User: How does a nanobody grip a site where acidic side chains are mixed with hydrophobic patches and an exposed strand edge? The target is PqqD, the peptide chaperone of pyrroloquinoline quinone biosynthesis.

Target: MRAAALRNPGSRRPRGSGDDAVSQPRLAPGVRLSFDQRRQSWILQAPERVVLLDAIGADVLKHVDGKTATAAIVASLAEEYDASADEIAGDIADLIADLAERGLLVVR

Starting nanobody: EVQLVESGGGLVQPGGSLRLSCAASGFRFRFSIMSWVRQAPGKGLEWIGRILGDGSTSYNPSLKSLVTISRDNSKNTLYLQMNSLRAEDTATYYCAKDRSAGIIPDNPLDGLDQWGQGTTVTVSS

Structure prediction before any mutation:
């Protein structure tokens, strides 16, 4: 046995980092992106819950349609924010992975 | 690694004003959700407010009239302006980073995973 394997702390990204550029995320069934007037915030509305988004989260999800590759989403947002794609790709990939782990996105 | 360093605390008279700073490094500050939190001696944590990457803010309703949160993304610095200070505002003040850059947590203290060491404000004659 290897103690390093038991303590292998991953600051490494979850499985799928190598394939993020070509993945085409989509909203999970029953999940909708909308603007909530009472909260003055973008939300993901899911069965039995609501998840609040900031402007960056909302902008990412506006590009999520099941047919736009993650790399293309990164490129569009990099242009919008006047930032390099390398600068933001990690943050966008992390957000997509977090939402997928919560069952709010499907990434194929 | 993430580092958050508060400064600007000290002794201030009742009715006075104070501006706290939080120097941030080790992460992409401009996209972060940042909060100010305080803890009075012997009390629990009290969330003051948050600021999103685009500069929009939300505040604890009980403190909204007394505080203003701002950020300077070019200097990676978060600010808390406090006015009309009272003895009950004596506390250690912390800046904190939310773990997510796109999801606003329902409980404002949930998700704060990186904290500064705090700066102490004492309001006393």
């Amino acid at each position: 046995m290897r103690a390093a394997a038991l303590r292998n702390p991953g600051s490494r990204r979850p499985r799928g980092s190598g394939d993020d550029a070509v993945s085409q995320p989509r909203l999970a069934p029953g999940v909708r992106l909308s603007f909530d007037q009472r909260r003055q915030s973008w939300i993901l509305q899911a069965p039995e819950r609501v998840v609040l988004l900031d402007a960056i989260g909302a902008d990412v999800l506006k590009h999520v349609d099941g047919k736009t590759a993650t790399a293309a989403i990164v490129a569009s947002l990099a242009e919008e924010y006047d930032a390099s794609a390398d600068e933001i790709a990690g943050d966008i990939a992390d957000l997509i992975a977090d939402l997928a782990e919560r069952g709010l996105l499907v990434v194929r | 690694e993430v580092q958050l360093v508060e400064s600007g605390g000290g002794l201030v008279q009742p009715g006075g004003s104070l501006r706290l700073s939080c120097a941030a490094s080790g992460f992409r500050f401009r996209f972060s959700i940042m909060s100010w939190v305080r803890q009075a001696p012997g009390k629990g944590l009290e969330w003051i407010g948050r600021i999103l990457g685009d500069g929009s803010t939300s505040y604890n309703p009980s403190l909204k009239s007394l505080v203003t949160i701002s950020r300077d993304n070019s200097k990676n610095t978060l600010y808390l302006q406090m006015n009309s200070l009272r003895a009950e505002d004596t506390a250690t003040y912390y800046c904190a980073k939310d773990r997510s850059a796109g999801i606003i947590p329902d409980n404002p203290l949930d998700g704060l995973d990186q904290w500064g060491q705090g700066t102490t404000v004492t309001v006393s004659s």

Reply: It has to cover nonpolar surface while leaving charged and polar groups with partners or water. All structures and binding outcomes here are computed, not measured. Each candidate makes one replacement in the reference, the best binder so far.

User: What does P105->G do in CDR3?

Reply: Binder P105 has no lasting target contact. The candidate ranks lower. It has no reliably modelled pose, so contacts cannot explain why.

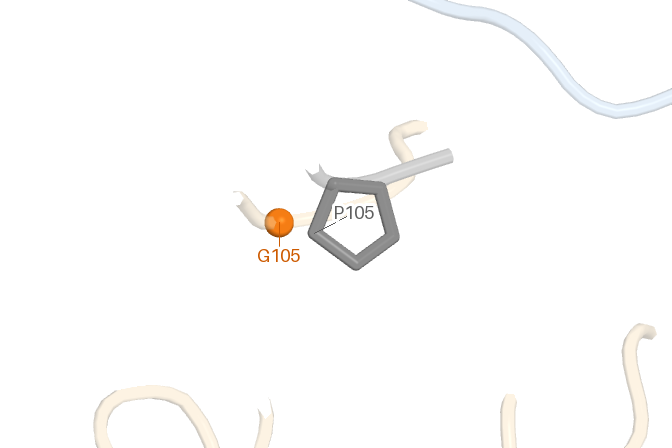
P105->G, with no target residue near enough to draw; close-ups show old side chains gray, new ones orange and target residues blue. These views use one predicted model apiece and draw its polar contacts as dashes; the text follows the consensus of the predictions, so the two can differ.

User: And I33->Y in CDR1?

Reply: The isoleucine rests against target D54. Predicted affinity is lower. Tyrosine hydrogen-bonds to that aspartate and touches target I56, but the pose shifts and binder F31 loses I56, which may outweigh the gains.

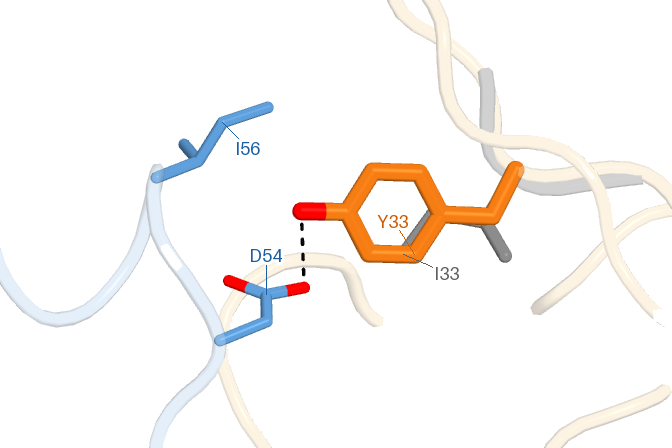
I33->Y near target D54 and I56, with the old binder laid onto the new pose.

User: What about F31->K?

Reply: This CDR1 phenylalanine nestles against target I56, Y81 and I88. Predicted binding is greatly reduced. No dependable pose emerges; a charge probably suits that hydrophobic patch poorly.

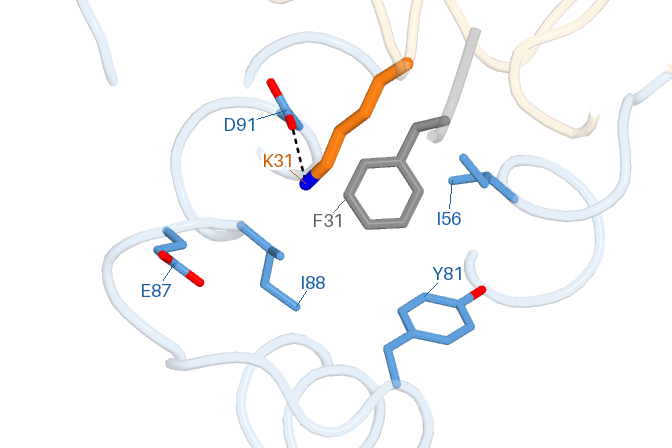
F31->K among target I56, Y81, E87, I88 and D91.

User: And F31->A?

Reply: Removing the ring from the same patch is predicted to weaken binding sharply. The pose is uncertain, but a methyl group is presumably too small to fill the space.

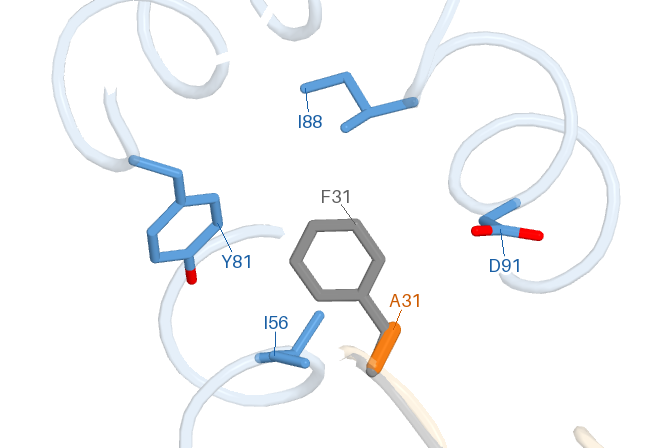
F31->A laid onto the earlier pose, near target I56, Y81, I88 and D91.

User: F31->E?

Reply: With an acid replacing that ring, the candidate ranks lower. Again the pose is unresolved, and lost hydrophobic contact is the likely cost.

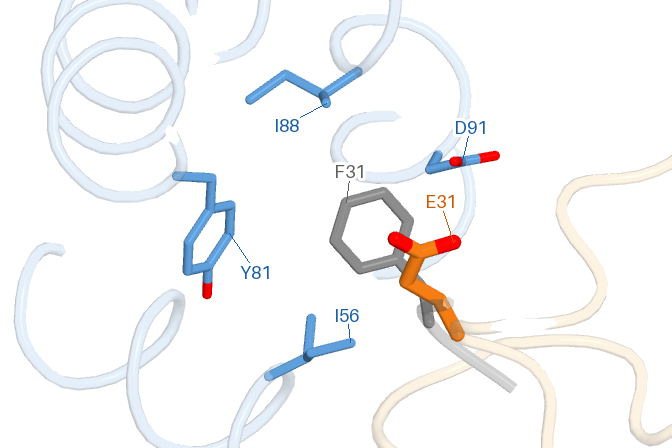
F31->E near target I56, Y81, I88 and D91.

User: How does D54->Y fare in CDR2?

Reply: The binder's D54 only grazes target A55. This candidate is predicted to bind more weakly. Without a trustworthy pose, the cause stays open.

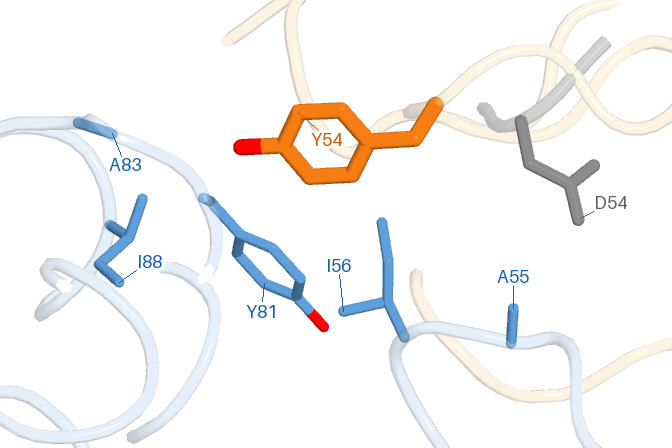
D54->Y near target A55, I56 and Y81.

User: What about D98->S in CDR3?

Reply: Binder D98 makes no consistent target contact. Predicted affinity is far higher, and this becomes the reference. Serine makes none either, but the pose shifts and binder S100 settles against target D98. Removing a negative charge may help at this acidic site, or let the loop sit differently.

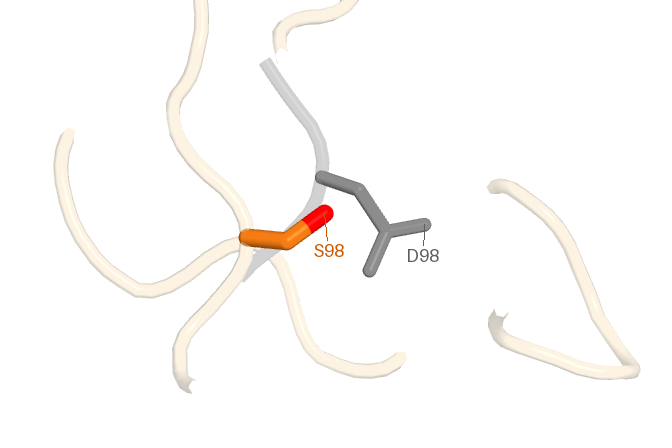
D98->S, with no target residue near enough to draw.

User: With S98 carried forward, what does R99->E do?

Reply: This CDR3 arginine forms salt bridges with target D98 and E101. Predicted binding is reduced. The pose moves and glutamate finds no steady partner, probably because it cannot pair with those acids.

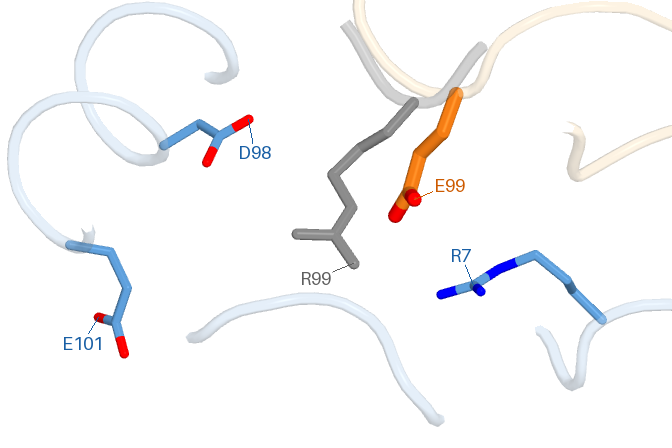
R99->E near target R7, D98 and E101.

User: And I104->L?

Reply: Binder I104, in CDR3, shares a backbone hydrogen bond with target L52 and lies against target L52, L53 and D54. The candidate ranks lower. Leucine keeps all those contacts in a shifted pose, so they don't explain it. Isoleucine's beta branching may better support strand-like pairing.

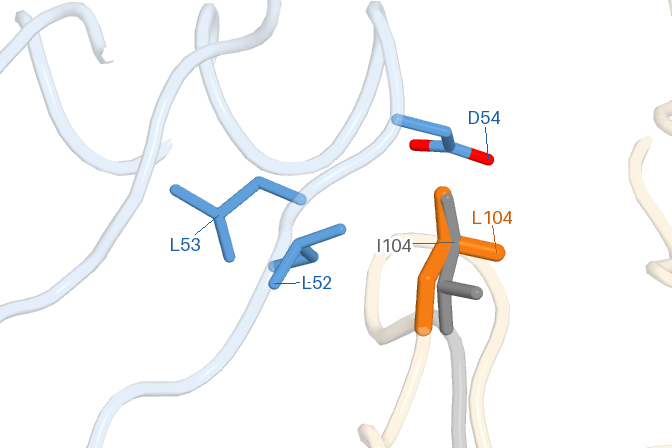
I104->L against target L52, L53 and D54.

User: What does P105->G do on this reference?

Reply: The proline still lacks a steady partner. Predicted binding is essentially unchanged, so the reference stays. Glycine bonds to the backbone of target L52, and salt bridges form elsewhere as the pose shifts. However, binder F31 loses target Y81 and binder I103 loses target R102, so the changes may cancel.

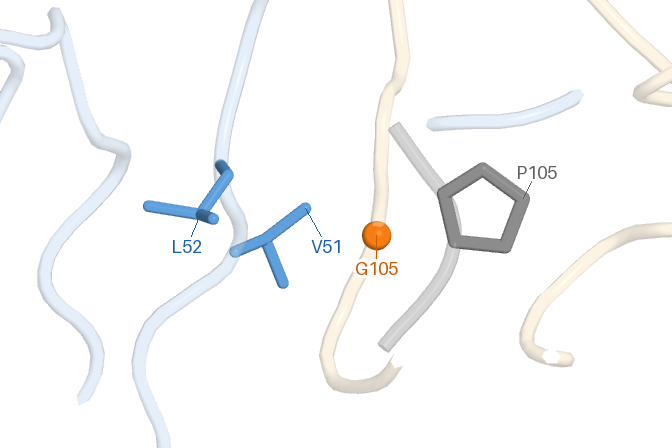
P105->G beside target V51 and L52.

User: How about F31->L?

Reply: The ring still contacts target I56, Y81 and I88. Predicted affinity is lower. In a shifted pose, leucine touches target I56 and D91 but misses Y81 and I88. Together with the other replacements here, this suggests that the patch needs a broad ring as well as hydrophobicity.

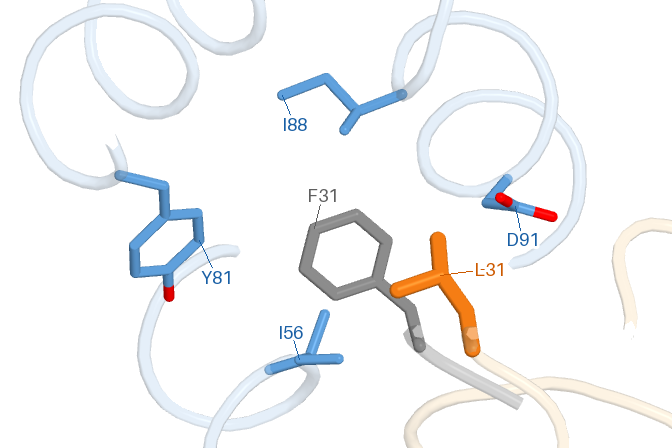
F31->L among target I56, Y81, I88 and D91.

User: And R28->S in CDR1?

Reply: The arginine leans on target E87 and hydrogen-bonds to its backbone. The candidate ranks about the same, and R28 stays. The pose adjusts, with serine keeping that backbone bond and adding a hydrogen bond to target D91, which may compensate for its shorter reach.

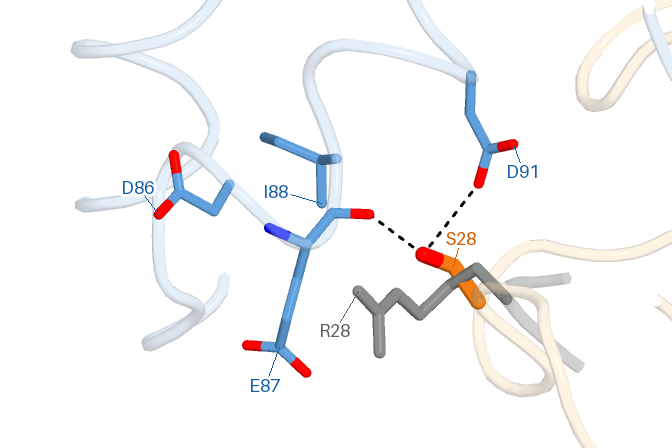
R28->S near target D86, E87, I88 and D91.

User: What does L52->D do in CDR2?

Reply: Binder L52 just brushes target D54. Predicted binding is improved, making this the reference. The new aspartate sits against target D54 despite their like charges, which hardly explains a gain. The benefit may come from the altered pose, where binder R28 trades packing against target E87 for G90 and D91, forming a salt bridge with the latter.

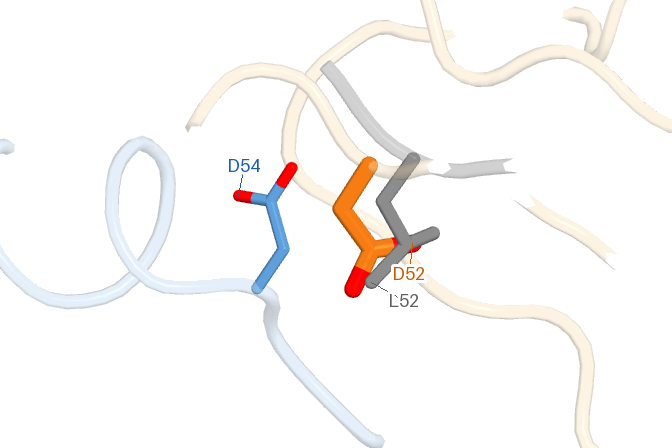
L52->D beside target D54.

User: With D52 and S98 in the binder, what about D54->Y?

Reply: Binder D54 now rests on target A55. The candidate ranks far lower. Tyrosine touches target A55 and I56 and hydrogen-bonds to Y81, yet binder R28, R30 and G53 lose polar links to target D94, Y81 and D54, respectively. Accommodating the ring seems to cost more than it supplies.

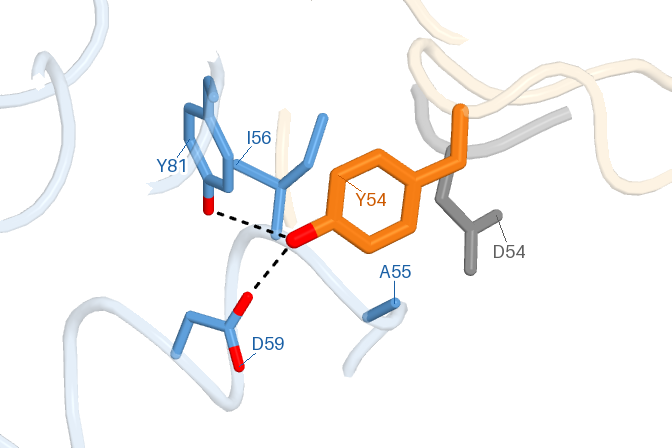
D54->Y near target A55, I56, D59 and Y81.

User: And its neighbor, G53->P?

Reply: The glycine's backbone hydrogen-bonds to target D54. The candidate is predicted to bind much more weakly. Proline touches target I56 but has no amide hydrogen to donate, a likely cause. Binder R28 also loses its salt bridge to target D94.

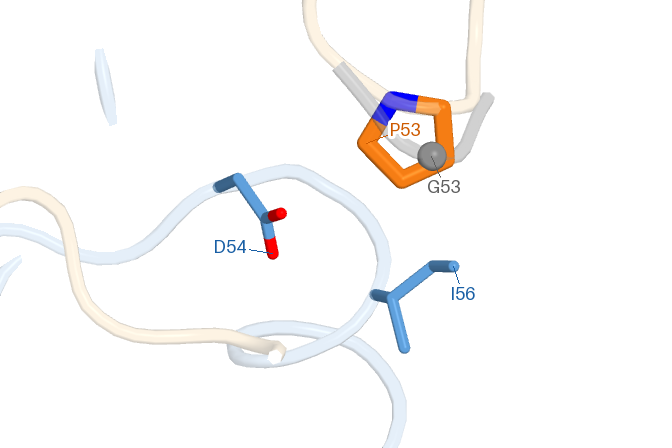
G53->P beside target D54 and I56.

User: What about R99->F?

Reply: In this reference, the arginine pairs with target E101. Predicted affinity is lower. Phenylalanine contacts target R12 and D98 but, like glutamate, cannot form a salt bridge with an acid, suggesting that positive charge matters here.

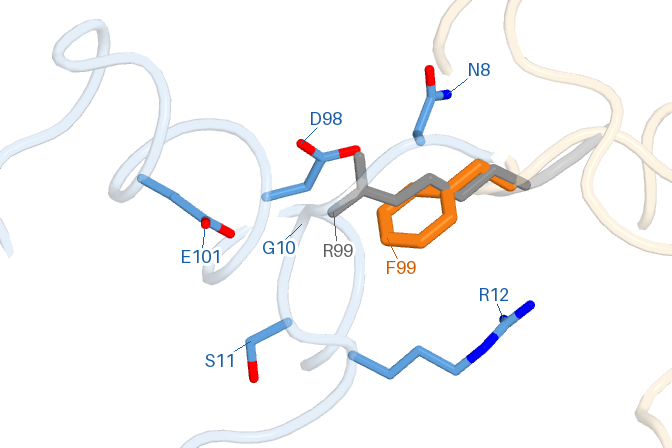
R99->F near target R12, D98 and E101.

User: How does P105->G fare alongside binder D52 and S98?

Reply: The proline again has no stable contact. Here the replacement is predicted to strengthen binding, and it is kept. Glycine makes a backbone hydrogen bond with target L52, while binder D54 and I103 lose contact with target A55 and R102, respectively. The freed amide plausibly extends the strand pairing. Since the same replacement ranks lower or level in the earlier settings, its value appears to depend on the surrounding residues.

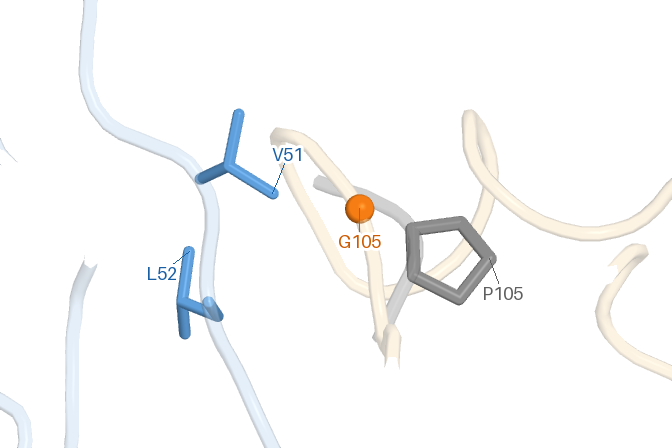
P105->G beside target V51 and L52.

User: Which design ranks highest overall?

Reply: The one with L52->D + D98->S + P105->G. Its predicted affinity is far higher than the start's, and its interface is confidently modelled.

Final sequence: EVQLVESGGGLVQPGGSLRLSCAASGFRFRFSIMSWVRQAPGKGLEWIGRIDGDGSTSYNPSLKSLVTISRDNSKNTLYLQMNSLRAEDTATYYCAKSRSAGIIGDNPLDGLDQWGQGTTVTVSS

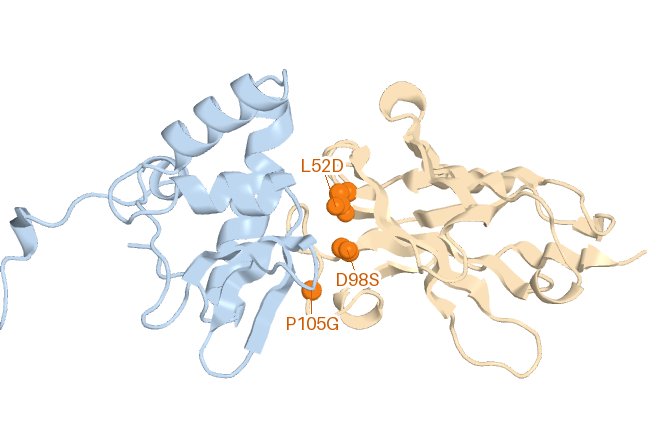
The whole final complex, target pale blue and binder pale orange, with side chains that differ from the start as orange spheres.

User: So what does this target want from a binder?

Reply: The predictions favor hydrophobic anchors bordered by positive charge. Binder F31 supplies a ring for target I56, Y81 and I88, while binder I103 covers target L95 and L99. Binder G102, I104 and G105 bond to the target backbone at D54 and L52, with isoleucine preferred over leucine at 104. Binder R99 pairs with target D98 or E101. Binder R28 and R30 also meet acids, though serine does about as well at 28 in the setting tried.

They also favor serine over aspartate at binder 98, aspartate over leucine at 52 and, with both present, glycine at 105. In the binder, they argue against small, charged or leucine side chains at 31, tyrosine at 33 or 54, proline at 53, and losing the positive charge at 99.